The target was a flavin reductase family protein from Thermomonosporaceae.

Target sequence: MRPGPPVVDAELLRQVAGRFATGVTVVTTVAGGADHALTVTAFTSVSLDPPLVMVSVAKAAPFHGAVLRGGRWAVSVLSEDMRAIAERFAAPDTAAPDTAAPDTAAPDASAPEVGRPEVDGPGQGRGAVTGAVIFTGGVAALECRTHAVHDCGDHSLVVGEVLALDAPDVQGGPLIVYRDGYRTFG

Starting minibinder sequence: SEYERTKEEFLENQRLLAEFLAQNGASEEDLEEFRDVVEEGAEEYDEGNPAKAEAKADAAFDEIYGR

Predicted structure:
Amino acid sequence: MRPGPPVVDAELLRQVAGRFATGVTVVTTVAGGADHALTVTAFTSVSLDPPLVMVSVAKAAPFHGAVLRGGRWAVSVLSEDMRAIAERFAAPDTAAPDTAAPDTAAPDASAPEVGRPEVDGPGQGRGAVTGAVIFTGGVAALECRTHAVHDCGDHSLVVGEVLALDAPDVQGGPLIVYRDGYRTFG
Amino acid sequence: SEYERTKEEFLENQRLLAEFLAQNGASEEDLEEFRDVVEEGAEEYDEGNPAKAEAKADAAFDEIYGR
């Protein structure tokens, strides 16, 4: 069936995009002497030579200004047992209502934890190159210097030159997101 | 462990931020203001005050981006 003139519904776009299953990362930076973190699923490899990756960051998120000012950041690629960390630094879902709540623990009525200054804690280390928090126990970690920032509507694409890599020999699989729910490899 | 940004890394990041500000509607006057603060920051690096340089540049970026 052919609808009238196309008006792309933002909620439908989010739902369709969520059918592209991804891993889960937490991106961290140091800005103004404080640690900042955001759970990001819009992460991808961009180039091998030069070694580039990118993350998409909402301009409305407090992390957006922090990562731009910081200019250096780390990416922790989460393992299947790190769902709690993913939930801690996830952006609030203010675009609800959707037909399915994220497949997470029961909602906490308190304010979202995204961008909290108090990121440092158990299960964490610091990148030797950037000083940014890295969550230990994940399947991979990267440290980056911002290479370029591209204005893309309500998000910025933050392209990072990779300065350091860690690929630990972990037994479990990655944490996965599909249709706004956390999954694991089976 | 402690990480300090070199002067060259500072200047490169601020150049990227100036390009970002231009793309996000900063006026020529705003961009000139930002560049002046970055230039002062370069001098602060030469005097051994990188944290001061970063704080000034951060404040300028936030103010201009918020306009």

None of the binders described here was made or assayed; their structures and binding effects are all predictions.

The first mutant was p.Arg5Ile/p.Leu16Phe. Binder Arg5, in the N-terminal loop, had hydrogen-bonded to the backbone of target Arg69 and Gly70 and lain against the like-charged target Arg72, while Leu16 in helix 1 had contacted target Thr146. The result was a large predicted loss, and the starting design remained the current lead. No reliable binding mode emerged. Isoleucine cannot make side-chain hydrogen bonds and phenylalanine needs more room than leucine, so either mutation may have contributed.

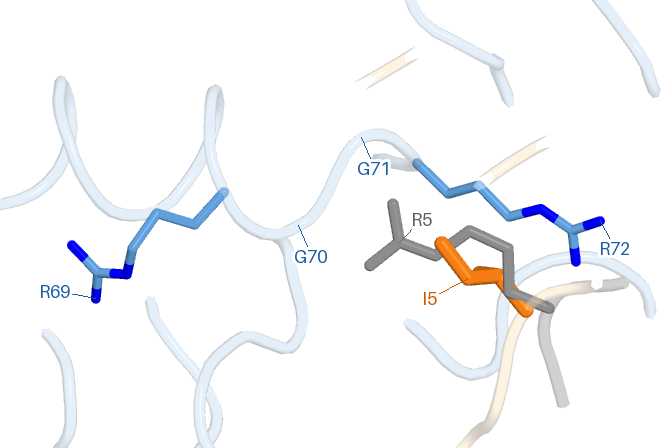
The p.Arg5Ile site near target Arg69, Gly70 and Arg72, with the old side chain in gray, the new one in orange and target residues in blue. Dashes in these pictures mark polar contacts in a single prediction; the text counts only contacts that most of the models share.

In p.Phe20Val/p.Asn24Val, both mutations fell in helix 1. Phe20 had rested against target His64, Leu68 and Val149, and Asn24 had hydrogen-bonded to target Lys59. Predicted binding was essentially unchanged, and the mutant was not retained. The binder shifted: Val20 met target Thr146, Val24 grazed target Val149, and binder Arg5 no longer packed against target Arg72. A new hydrogen bond from binder Gln23 to the backbone of target Val149 may have helped offset the lost contacts.

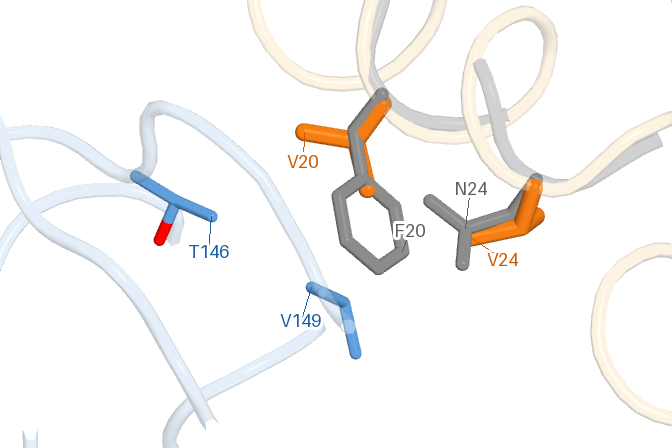
The p.Phe20Val/p.Asn24Val sites with target Thr146 and Val149, the old binder superimposed on the new pose.

Mutant p.Glu4Pro/p.Gln23Ala altered two peripheral residues. Glu4 in the loop had only brushed target Arg72, as Gln23 in helix 1 had target Val149 and Asp151. There was no appreciable predicted change, so the current lead stood. Pro4 and Ala23 stayed in marginal contact with target Arg72 and Asp151, respectively, suggesting that neither original side chain contributed much in this design.

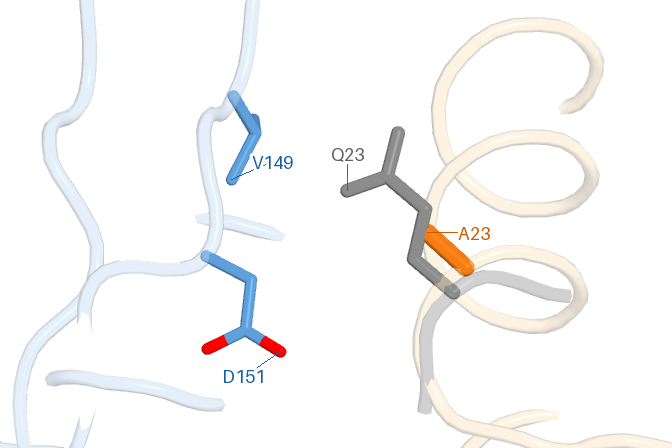
The p.Gln23Ala site beside target Val149 and Asp151.

Next came p.Ser1Glu/p.Asn13Val. Ser1 had no persistent contact with the target, whereas Asn13 in helix 1 had hydrogen-bonded to the backbone of target Leu68. The pair produced a large predicted loss and was discarded. The complex could not be modelled with confidence. Position 13 was the likelier cause, since a short valine, branched close to the backbone, might give up the hydrogen bond without supplying useful packing, but the mutations were not separated.

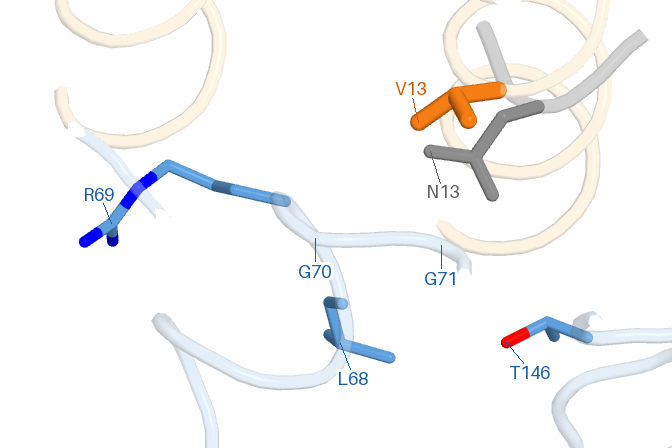
The p.Asn13Val site near target Leu68, Gly71 and Thr146.

Mutant p.Glu9Ala/p.Phe20Tyr replaced the helix 1 glutamate that paired with target Arg72 and added a hydroxyl to the ring lying on target His64, Leu68 and Val149. A predicted loss followed, and neither mutation was kept. Tyr20 preserved the ring contacts, reached target Asp151 and hydrogen-bonded to target Ser156. Ala9, however, made no stable contact, and binder Arg5 lost its backbone hydrogen bonds and its packing on target Arg72. Weaker anchoring of the N-terminal region may have contributed, although a cost from the tyrosine could not be excluded.

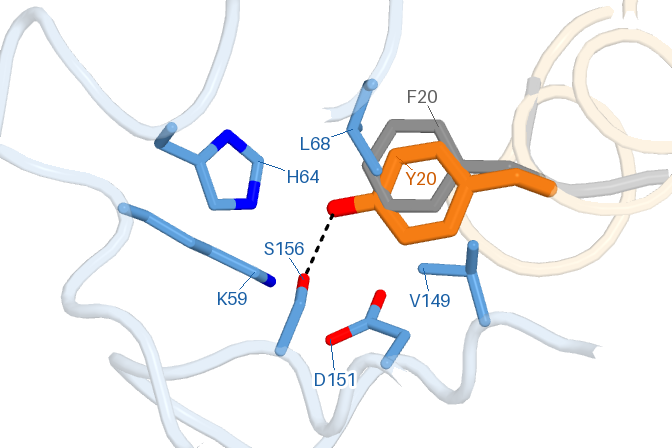
The p.Phe20Tyr site among target His64, Leu68, Val149, Asp151 and Ser156.

The single mutation p.Leu17Ser changed a helix 1 residue that had packed against Leu68 in a target helix. It caused a large predicted loss and was rejected. No dependable pose was obtained. A small, polar serine probably could not replace the hydrophobic contact between the two leucines, and it also favors helix formation less.

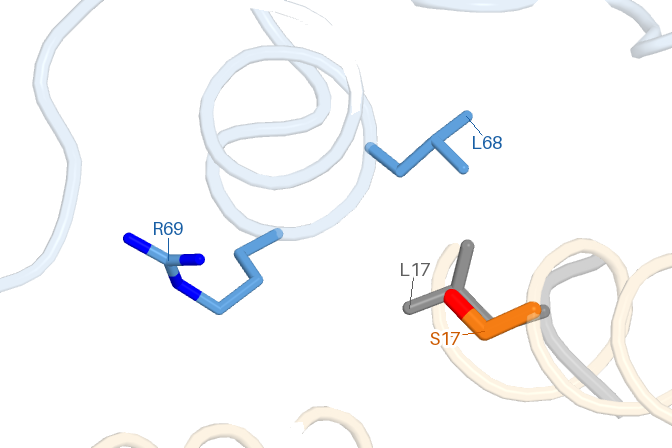
The p.Leu17Ser site facing target Leu68 and Arg69.

In p.Arg5Leu/p.Asp58Ser, the residues replaced were the loop arginine bonded to the backbone of target Arg69 and Gly70 and a helix 3 aspartate lying against target Arg69. The current lead was kept, as this mutant showed a predicted loss. Leu5 still touched target Arg72 and Ser58 still touched target Arg69, but the hydrogen bonds from position 5 were gone. Their removal, or that of a negative charge near target Arg69, apparently outweighed any relief of repulsion between binder Arg5 and target Arg72.

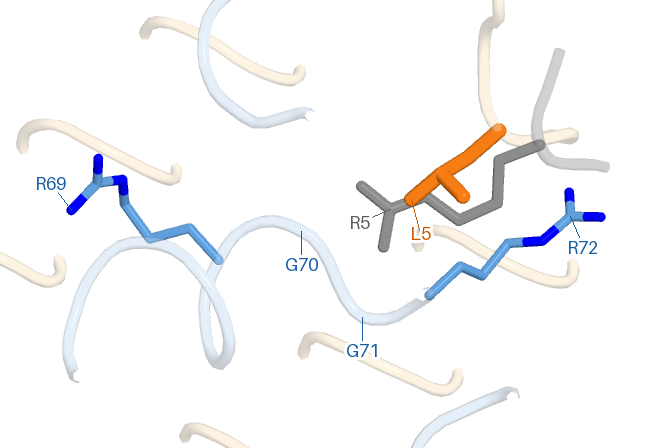
The p.Arg5Leu site alongside target Arg69, Gly70 and Arg72.

Mutant p.Asn13Ile/p.Phe20Tyr changed two helix 1 neighbors of target Leu68: Asn13 had bonded to its backbone, and Phe20 had contacted it along with target His64 and Val149. This combination gave a predicted loss and was set aside. Ile13 lay on target Gly71, and Tyr20 again bonded to target Ser156. Binder Gln23 gained a hydrogen bond to the backbone of target Val149, while binder Arg5 lost contact with target Arg72. The contacts offered no clear explanation, but the added hydroxyl had now failed to bring a net benefit with two different partner mutations.

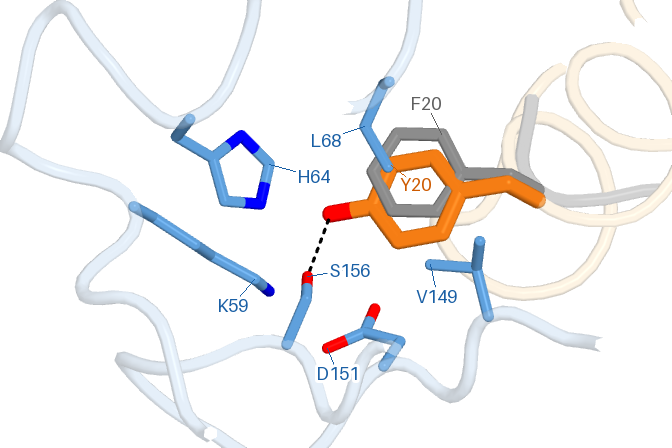
The p.Phe20Tyr site with target His64, Leu68, Val149 and Ser156.

With p.Leu16Tyr/p.Asp58Ser, the contacts at stake were those of Leu16 with target Thr146 and of Asp58 with target Arg69. The predicted loss was large, and the mutant was dropped. Its placement on the target was uncertain. Because Ser58 had earlier been compatible with a defined pose, suspicion fell on Tyr16, whose ring, like that of phenylalanine, may have fitted poorly against the target strand.

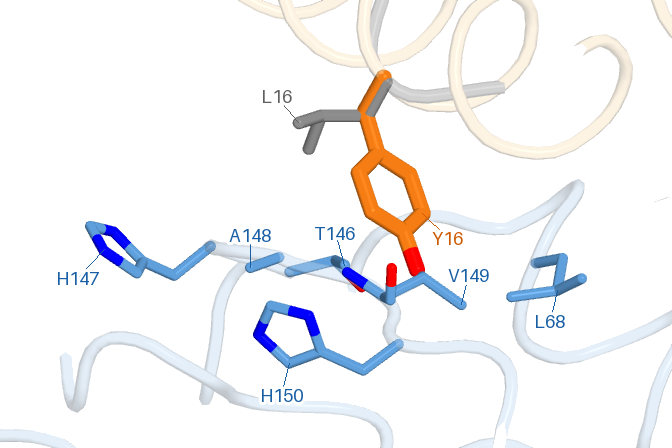
The p.Leu16Tyr site near target Thr146, His147 and Ala148, with the mutant superimposed on the earlier design's pose.

Mutant p.Ser1Leu/p.Leu16Ala enlarged the N-terminal residue, which had no lasting target contact, and shortened the side chain that met target Thr146. It incurred a large predicted loss and was not adopted. Again no convincing complex was found. Alanine was probably too short to reach the strand, which would imply a narrow size preference at position 16, although every mutation there had been accompanied by another.

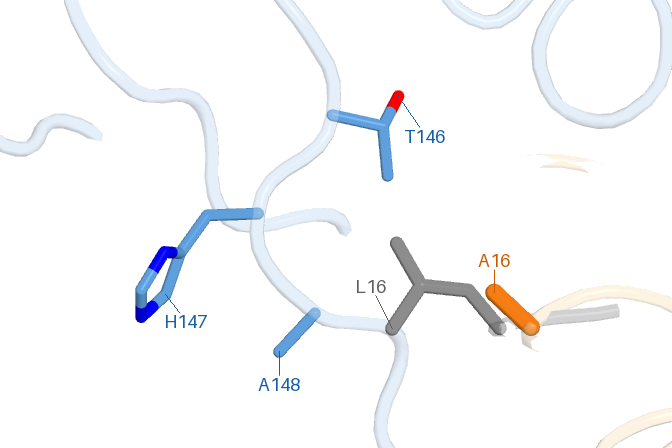
The p.Leu16Ala site opposite target Thr146, His147 and Ala148.

In p.Asn13Leu/p.Gly41Ala, the asparagine bonded to the backbone of target Leu68 was replaced together with a helix 2 glycine that had no regular target contact. The mutant yielded a predicted gain and became the current lead, carrying both mutations forward. Leu13 settled on target Gly71, and Ala41 remained off the interface. Binder Arg5 gave up its hydrogen bond to target Arg69 and its packing on target Arg72. Leucine may cover the exposed backbone at a glycine well, and it suits a helix better than valine or isoleucine. Alanine may also have stabilized helix 2, so the credit could not be assigned.

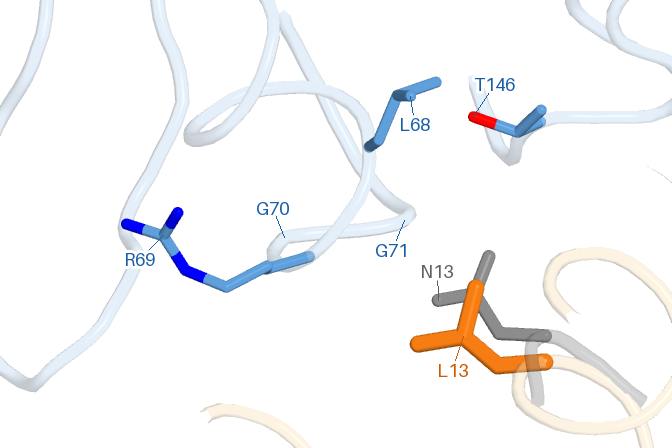
The p.Asn13Leu site near target Leu68, Gly70 and Gly71.

Mutation p.Leu13Trp then placed a much larger side chain where leucine had covered target Gly71. A large predicted loss resulted, and Leu13 was retained. With no trustworthy pose to inspect, the cause could only be inferred: the rigid indole was probably too bulky for the space between helix 1 and the target backbone.

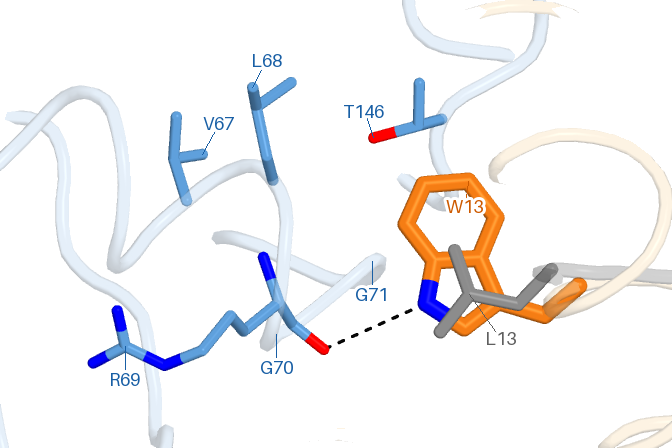
The p.Leu13Trp site with target Val67, Leu68, Gly71 and Thr146.

Mutation p.Asn24Thr changed the helix 1 residue that had hydrogen-bonded to Lys59 in a target loop. This brought a predicted gain, and the mutant took over as the current lead. Thr24 packed against target Asp151, and the bond to the lysine disappeared. A compact side chain seated against the strand was perhaps worth more than a hydrogen bond to a flexible lysine, for which water competes.

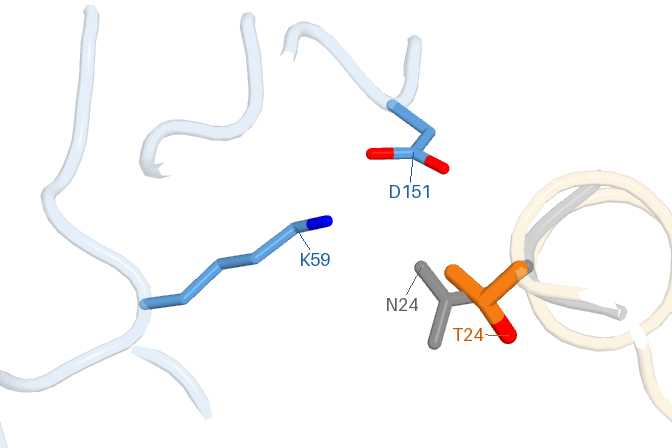
The p.Asn24Thr site with target Lys59 and Asp151.

Mutant p.Asp58Asn/p.Tyr65Asp altered helix 3, where Asp58 had lain against target Arg69 and Tyr65 against target His64. It was rejected on a large predicted loss. Asn58 kept its contact, but Asp65 made no consistent one, and binder Phe61 came away from target Arg69. Binder Glu9 regained its salt bridge to target Arg72, evidently without compensating. Removing both the aromatic ring and the charge near the arginine probably loosened the hold of helix 3 on the target helix.

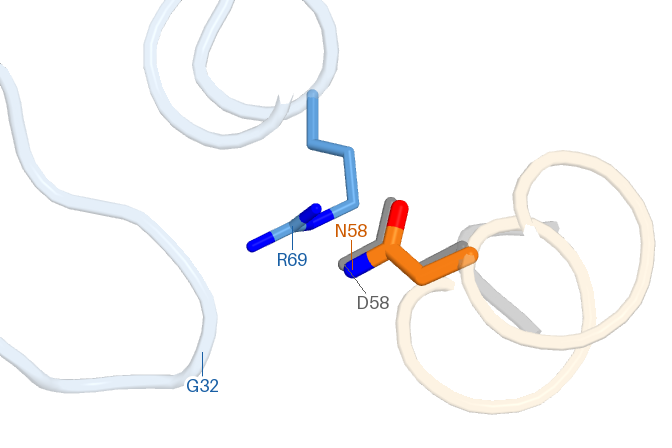
The p.Asp58Asn site with target Arg69 and Gly32.

Mutant p.Tyr3Phe/p.Leu16Ile combined two conservative mutations. In the current lead, Tyr3 had packed on target Thr130 and Gly131 and hydrogen-bonded through its backbone to target Arg72, while Leu16 had touched target Thr146 and His147. The outcome was a predicted gain, and both mutations entered the current lead. Phe3 kept those interactions and added target Ala128 and Val129; Ile16 extended its contacts to target Ala148. Losing the hydroxyl may have let the ring settle against the largely nonpolar loop, and isoleucine offered the volume of leucine in a different shape. Their individual contributions were not resolved.

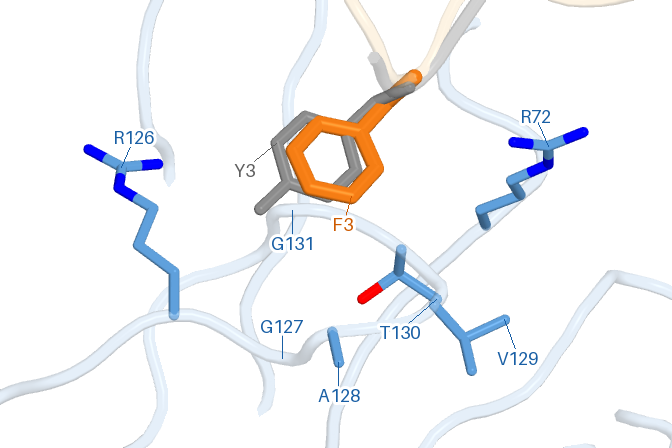
The p.Tyr3Phe site with target Arg72, Ala128, Val129, Thr130 and Gly131.

In p.Asp62Asn/p.Tyr65Asp, helix 3 was changed at Asp62, which had packed and formed a salt bridge with target Arg69, and at Tyr65, which had contacted target His64. The pair led to a predicted loss and was not carried forward. Asn62 made a hydrogen bond to the arginine in place of the ion pair, and Asp65 again failed to engage the target. Both the neutralized charge and the missing ring were plausible causes.

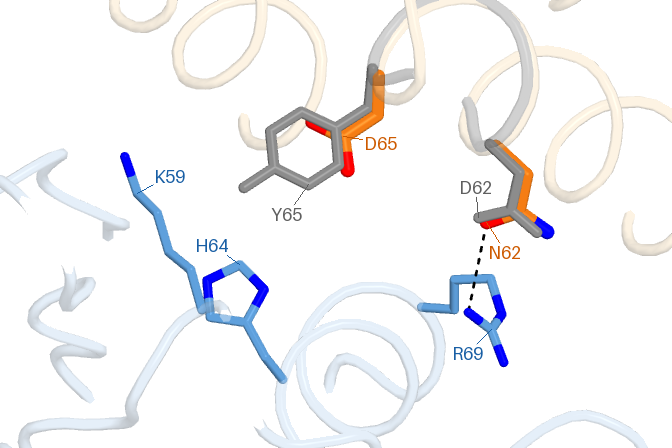
The p.Asp62Asn/p.Tyr65Asp sites facing target Lys59, His64 and Arg69.

Mutation p.Phe20Met substituted a flexible chain for the ring that spanned target His64, Leu68, Val149 and Asp151 in the current lead. Phe20 was kept, because the mutant showed a large predicted loss. Met20 reached only target Leu68 and Val149, and binder Gln23 no longer packed on target Asp151. In this pose the broad ring seemed to bridge the target helix and strand better than methionine could. Valine had been tolerated earlier, but together with a second mutation and a repositioned binder.

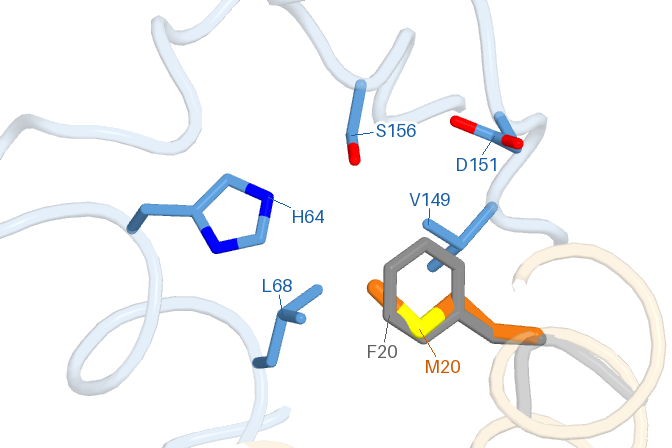
The p.Phe20Met site among target His64, Leu68, Val149 and Asp151.

Mutant p.Leu13Glu/p.Tyr65Leu changed the leucine on target Gly71 and the tyrosine on target His64. A large predicted loss left the current lead in place. Glu13 only skimmed target Gly70, Gly71 and Arg72, and Leu65 had no sustained contact. A charged group was probably a poor cover for the glycine, and leucine, like aspartate, did not reproduce the aromatic contact at position 65. Either could have driven the result.

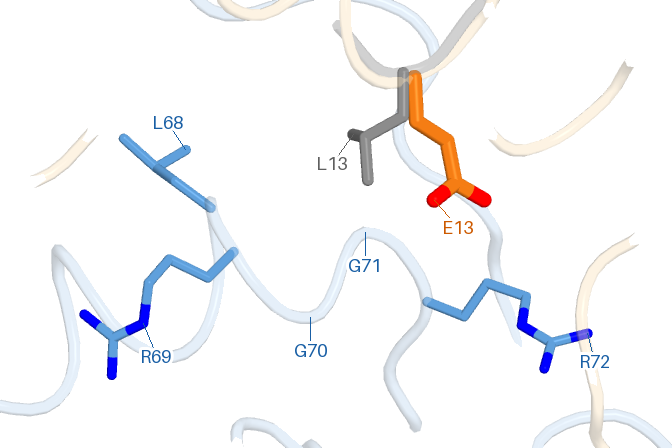
The p.Leu13Glu site near target Gly70, Gly71 and Arg72.

The best design overall was therefore p.Tyr3Phe/p.Asn13Leu/p.Leu16Ile/p.Asn24Thr/p.Gly41Ala, with a confidently modelled interface and a large predicted gain over the starting design.

Final minibinder sequence: SEFERTKEEFLELQRILAEFLAQTGASEEDLEEFRDVVEEAAEEYDEGNPAKAEAKADAAFDEIYGR

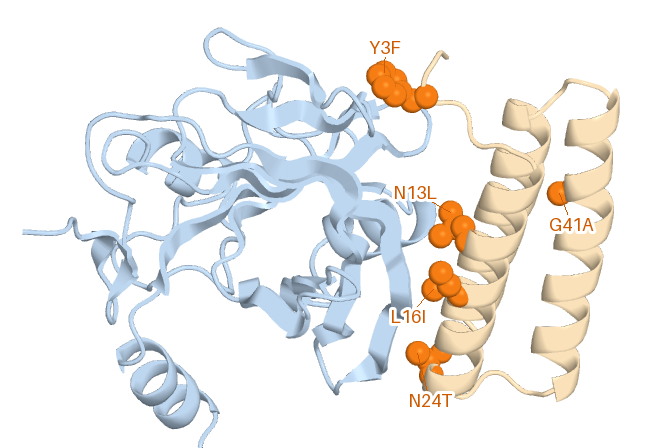
The whole final complex, with the target in pale blue, the binder in pale orange and side chains that differ from the start as orange spheres.

Taken together, the predictions favored a closely fitted hydrophobic face on binder helix 1: Leu13 over target Gly71, Ile16 against target Thr146 to Ala148, Leu17 on target Leu68, and Phe20 spanning target His64, Leu68, Val149 and Asp151. At one end, a compact Thr24 met target Asp151, and binder Gln23 bonded to the backbone of the same strand. At the other, the preferred design had a nonpolar ring, Phe3, on target Ala128 to Gly131, with binder Arg5 bonding to the backbone of target Gly70 and an acidic Glu9 pairing with target Arg72. On helix 3, the models favored acidic Asp58 and Asp62 around target Arg69, aromatic Phe61 on target Leu68 and Arg69, and aromatic Tyr65 on target His64.

The clearest changes to avoid, each a large predicted loss on its own, were tryptophan at binder position 13, serine at 17 and methionine at 20. Evidence from paired mutations also weighed against aliphatic residues at 5, alanine at 9, valine, isoleucine or glutamate at 13, aromatic residues or alanine at 16, tyrosine at 20, neutralizing either helix 3 aspartate and removing the ring at 65.